# Fitting a minibinder to a Pedobacter DUF1508 protein

The surface this binder covered was a stretch of strands and loops on a DUF1508 domain-containing protein from Pedobacter. It offered exposed leucine, isoleucine and tyrosine side chains, with charged and polar residues around them.

Target sequence: MTGKFVISRSELEKYQYKLKAKNGQTILLGKGYNTIESCQKDINLVKMNLQVDGLLERKIANNLFYFDVKNGNGKTIGTSGIYSSIFAREGGIQSVKKSASDASIFIDY

The starting 68-residue minibinder: MKKFEELSKAEIRQALREMRKARNEGKFRSEPYEFEFFDENGDPFFLLAEDEEAFEALLRYFEERLAQ

Backbone model:
């Protein structure tokens, strides 16, 4: 199911993307970017890198589960929300892959 | 990008106030639990739980952090 990337701005004029699933749920968060161009570049990298399992870092902290999407330099370019189990996180990974694949970018600022 | 385990106790107190308010008001909510804050540098910081079970687990973790 196709999701959408939504780019917004903070009060300090940094750009951030969110990946929204079809139902409107936020399922992946970007970091703060100083330019819209760098934000859009990382969105395109996320679309590609989600297909490479070695660029997904699965994390556990205090029985809370999440994952990061990495670039080739090991930097985080996207972070999931918190899941309650390994199974929920793996389902979340599949949802993010499907939602991002053909998603368009929308500007919300 | 700041992670939930990196929050200060002051930031955790703020987060808990919002999470408890949302829980008390949220019997009609169908949306994921998403909370936006800003750190001292003005950078956005988001807490995002993908379902209610994850929201409750995160809330409990923050309560435990304040008790330490």

Every structure and binding outcome here came from computation rather than measurement. Each candidate was built on the best design so far, called the reference, and compared with it. Residues belong to the binder unless identified as the target's.

## The strands and the N-terminal loop

Once E34T, F46M and A49F were in the sequence, predicted affinity was much lower. E34 had formed a salt bridge with target K18 and a hydrogen bond to target T26, and threonine kept neither. Methionine gave up F46's packing against target Q16 and K18. F49 reached target I82 and E36 picked up the salt bridge, apparently without making up the difference.

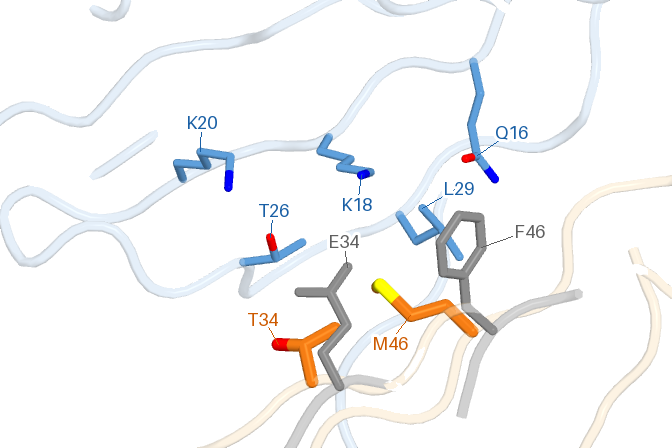
F46M and E34T near target Q16, K18 and T26, with old side chains gray, new ones orange and target residues blue. Only one of the repeated predictions is pictured each time, with dashes for its possible hydrogen bonds; the text follows the consensus of the predictions, so the two can differ.

Predicted binding after M1S and F4L was far worse than that of the reference. M1 had rested on target L29, G30, K31 and T79, whereas serine met only target T76. F4 had nestled among target A61, L64, Y66 and I82, of which leucine kept just the tyrosine. The smaller side chains probably buried too little surface.

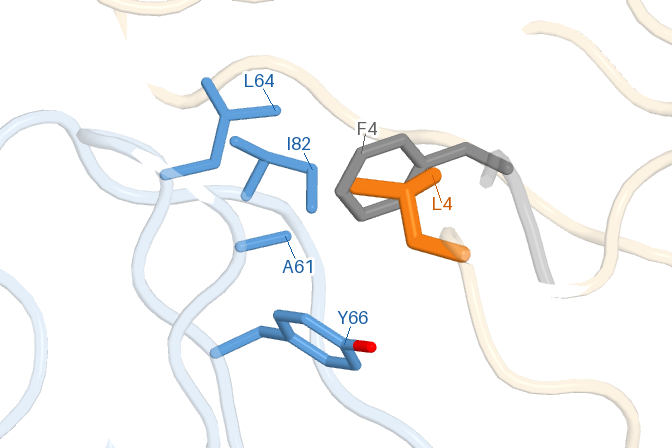
F4L beside target A61, L64, Y66 and I82.

## The loops and the second strand

The modeled complex suggested that E5D, G42S and E50T loosened binding. The shorter D5 lost a hydrogen bond to target Y66, and T50 lost those to target Q25 and G81, though it added one to target I82. Position 42 only grazed target L12 either way.

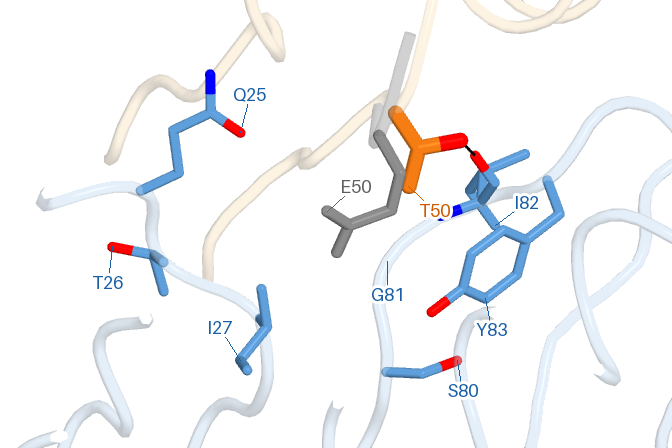
E50T among target Q25, G81, I82 and Y83.

Applied to this binder, G42R and E53N were predicted to be strongly detrimental. Arginine gained packing against target L12, but N53, in the second helix, gave up glutamate's hydrogen bond and packing with target S84. A backbone hydrogen bond from E50 to target Q25 also disappeared.

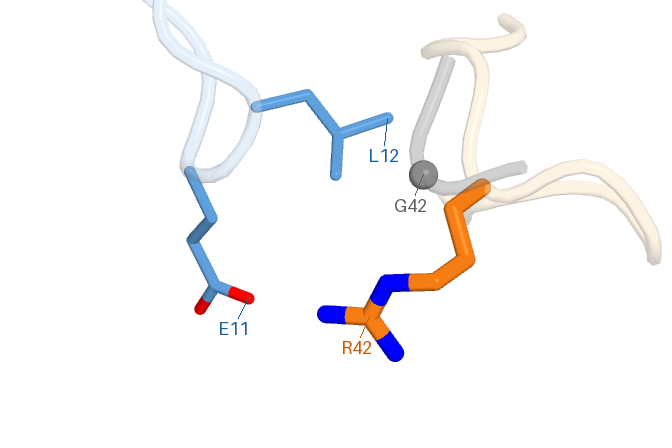
G42R next to target E11 and L12.

With M1K and E5L present, the binder's hold was expected to loosen sharply. Lysine found no stable partner, perhaps because its charge suited methionine's site beside target L29 and K31 poorly. L5 leaned on target A61 but could not hydrogen-bond to target Y66.

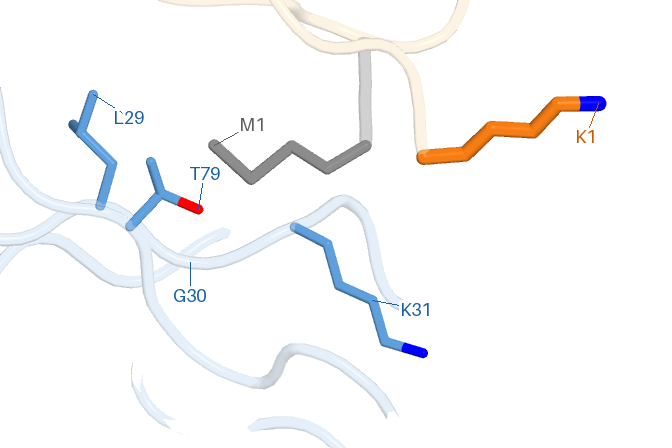
M1K with target L29, G30, K31 and T79.

Once D43E and E50Q were in place, computed affinity was higher, and this candidate became the reference. Q50 kept the packing on target G81, I82 and Y83 and the backbone pairing with that isoleucine, while E43 lost aspartate's salt bridge to target K14. The contacts did not explain the gain, though a neutral amide may be easier to bury than a carboxylate.

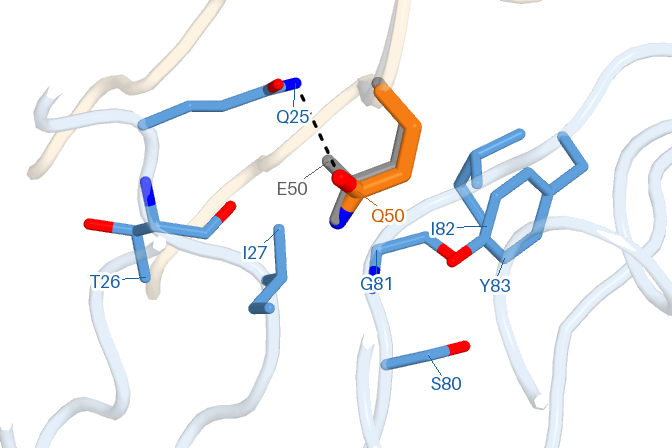
E50Q between target Q25 and the target's G81 to Y83 loop.

## The second helix and its neighbors

Predicted binding after E18L, F38R and A57K was better than that of the reference, and all three were carried forward. Alanine had hardly reached target L64, but the long K57 lay against target L64 and S84 and hydrogen-bonded to the serine's backbone. R38 formed a salt bridge with target E11 where phenylalanine had no lasting contact, and position 18 stayed off the interface. Either new contact could have helped.

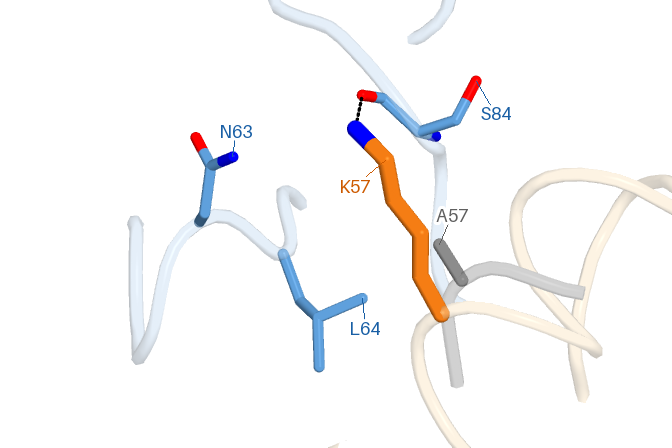
A57K near target N63, L64 and S84.

The model suggested that E43D, Q50E and K57A, all returns to starting residues, loosened binding. Alanine surrendered lysine's packing and hydrogen bond, D43 did not recover its salt bridge, and E50 kept most of glutamine's contacts. The loss at 57 was the most visible, but it was not tested alone.

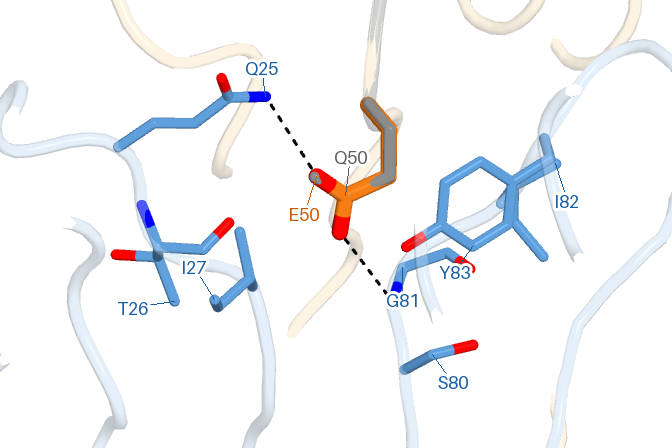
Q50E alongside target Q25, T26, G81 and I82.

Together, E34Q, L48Y and Y61H were predicted to be very detrimental. Neutral Q34 lost the salt bridge to target K18 and the hydrogen bond to target T26. H61 hydrogen-bonded to target N62 but left target L64. Y48 reproduced leucine's contacts, making the other two edits likelier causes.

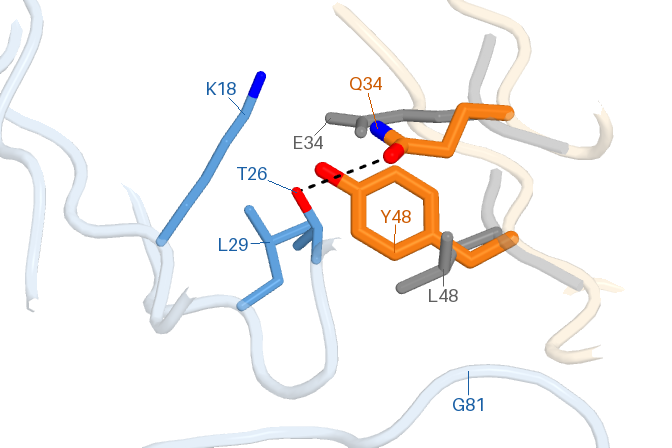
L48Y and E34Q facing target K18, T26, L29 and G81.

With P44K and A49G, the binder's grip was expected to loosen. Proline had sat against target L12, while lysine merely brushed target R9 and S10. Position 49 made little contact before or after. Removing a proline and adding a glycine may also have made the second strand more flexible.

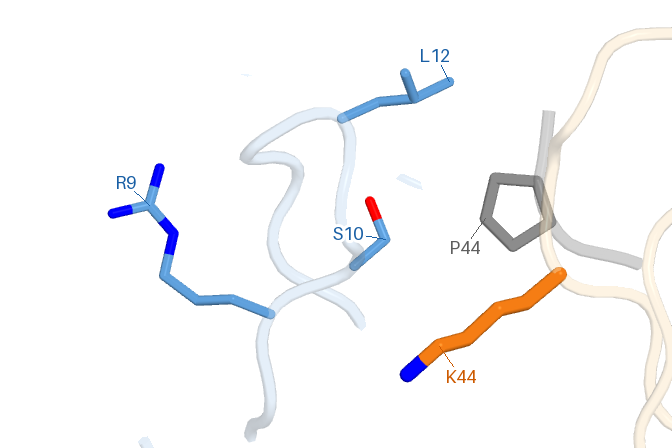
P44K near target R9, S10 and L12.

Once R38V, P44S and L58I were introduced, predicted affinity was about unchanged, and the reference stayed. The salt bridge to target E11 and proline's packing on target L12 both went, while I58 fitted more closely against target L64 and I82. The changes may have cancelled out, or each mattered little.

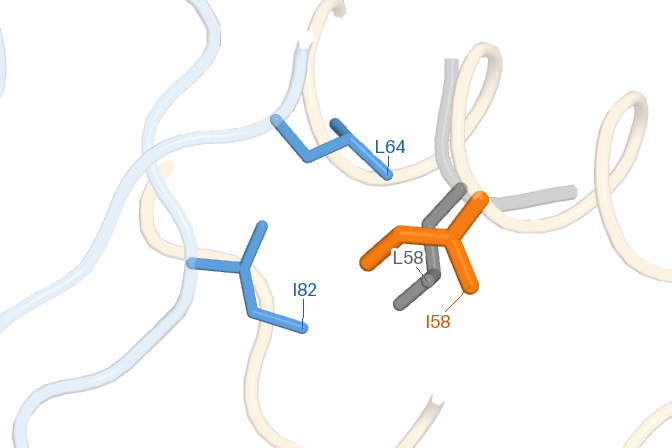
L58I beside target L64 and I82.

Computed binding after F46H, A54W and K57L was far worse than that of the reference. No reliable arrangement of the complex emerged, so the new contacts were unknown. A54 had fitted against target I82, Y83 and S84, where tryptophan may have been too bulky. The candidate also replaced the phenyl ring on target Q16, K18 and L29 and the amine bonded to target S84.

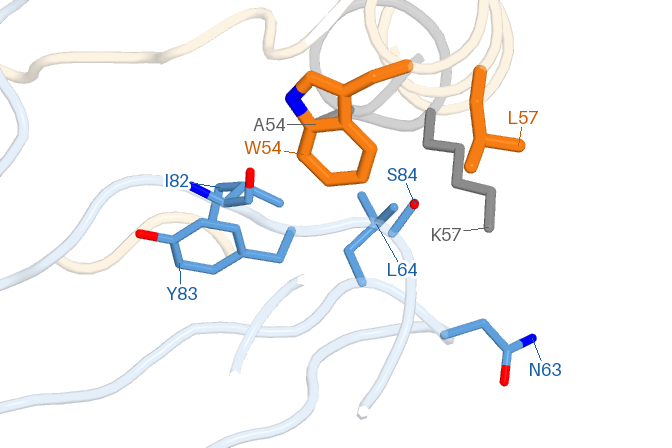
A54W and K57L with target L64, I82, Y83 and S84.

## Around the target's G81 to Y83 loop

The modeled complex indicated that Q14K and Q50R weakened binding. Position 14 remained away from the target. R50 preserved glutamine's packing but lost hydrogen bonds to target Q25 and G81. Farther off, F46 left target K18 and L29 and R38 lost its salt bridge, suggesting that the binder had shifted.

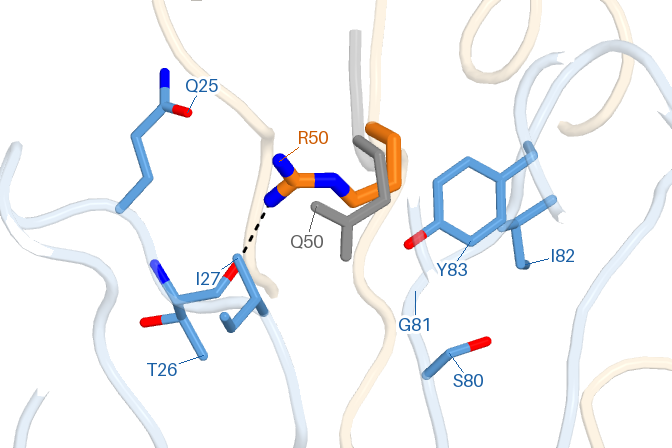
Q50R among target Q25, T26, G81 and Y83.

Applied to the reference, M1L, L48Q and Y61H were predicted to harm binding. L1 lost methionine's contact with target T79, and H61 again fell short of target L64. Polar Q48 retained the backbone hydrogen bond with target I82 but no longer covered target T26 and L29. Thinner packing at all three sites was a plausible cause.

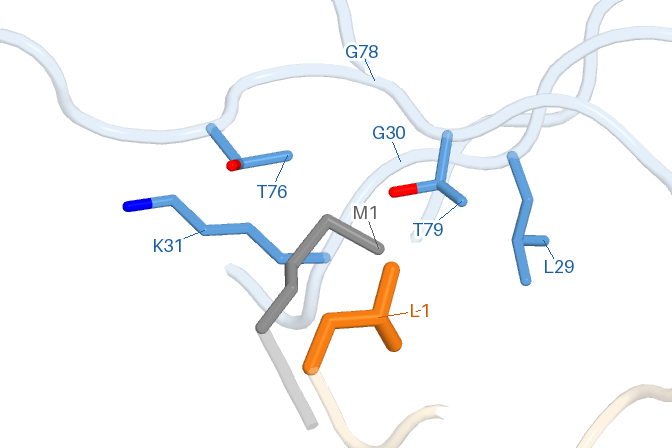
M1L by target G30, K31 and T79.

With E34D and Q50L present, the modeled hold loosened. D34 kept glutamate's interactions and added a salt bridge to target K20. L50 still packed against the loop, but its side chain could not hydrogen-bond to the backbone of target T26 or G81, which made it the more likely liability.

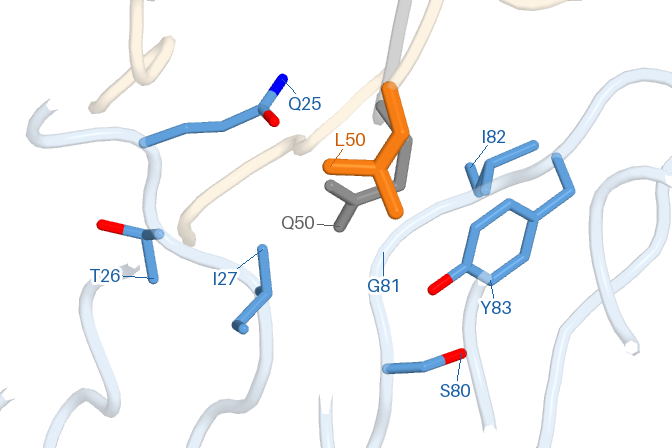
Q50L beside target Q25, T26, G81 and I82.

## The patch around target L64 and Y66

Once K3S, A49V and D51N were in the sequence, predicted affinity was higher, making this the new reference. Serine gave up a salt bridge to target D68, a hydrogen bond to target T79 and packing on target Y66, but it also removed a positive charge near target K59. V49 and N51 only skimmed the target, like their predecessors. Reduced repulsion may have helped, though the contacts did not settle the matter.

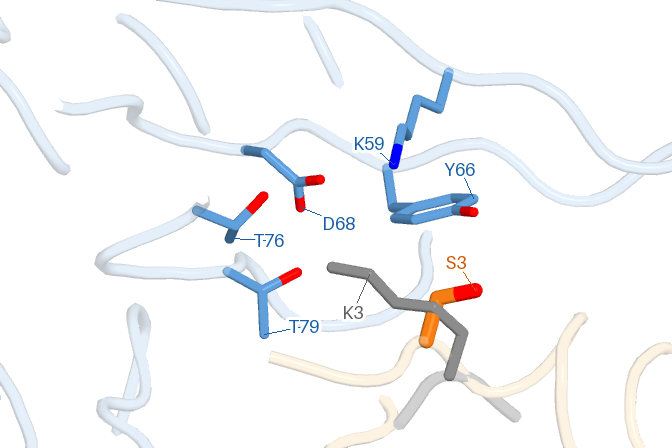
K3S near target K59, Y66, D68 and T79.

Predicted binding after F4Y, E34L and K57S was much worse than that of the reference. Y4 kept most of phenylalanine's packing and hydrogen-bonded to the backbone of target A61. L34 touched target K18 without pairing with its charge, and S57 no longer reached target N63 or S84. These lost polar interactions probably mattered more than the added hydroxyl.

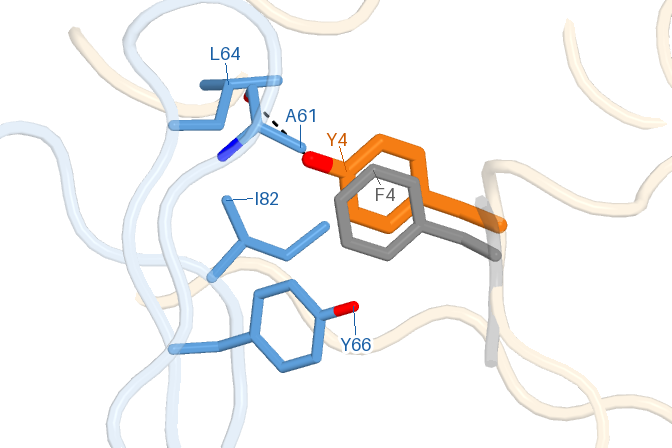
F4Y among target A61, L64, Y66 and I82.

The modeled complex suggested that E36S and Y61E loosened binding. E36 had lain against target S10 and E11 and hydrogen-bonded to the latter's backbone despite their like charges, while serine made no lasting contact. E61 hydrogen-bonded to target N62 but lost the ring's packing on target A61 and L64.

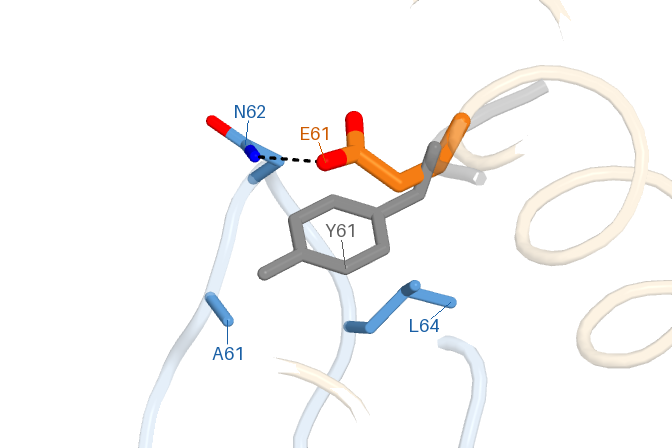
Y61E next to target A61, N62 and L64.

## The whole interface

The best design combined K3S, E18L, F38R, D43E, A49V, E50Q, D51N and A57K. It was predicted to bind far better than the start, with a confidently modeled interface.

Its sequence: MKSFEELSKAEIRQALRLMRKARNEGKFRSEPYEFEFRDENGEPFFLLVQNEEAFEKLLRYFEERLAQ

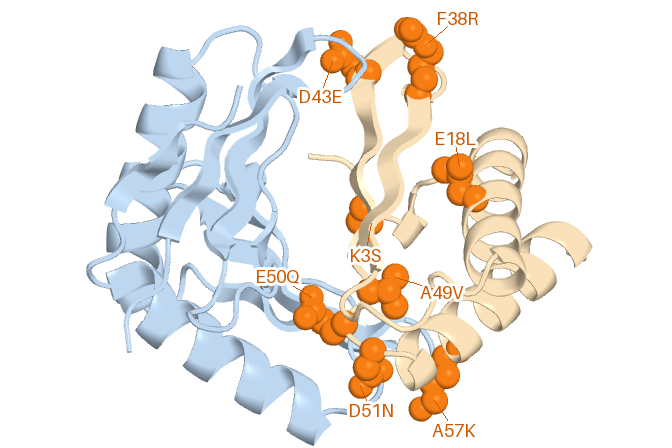
The final complex, with the target pale blue, the binder pale orange and side chains that differ from the start as orange spheres.

Because edits came in groups, the preferences at single positions were inferences. The predictions favored substantial nonpolar side chains: M1 against target G30, K31 and T79, aromatic F4 and Y61 around target L64, F46 by target Q16, and L48 over target T26 and L29. At the center, the backbones of positions 48 and 50 paired with target I82, with a small A54 close by.

Among polar contacts, the predictions favored an acid at 34 for target K18, glutamine at 50 against the target's G81 to Y83 loop, and E53 and K57 reaching target S84. They disfavored designs that shrank the packing side chains or made them polar, removed the charge at 34, or put a bulky residue at 54.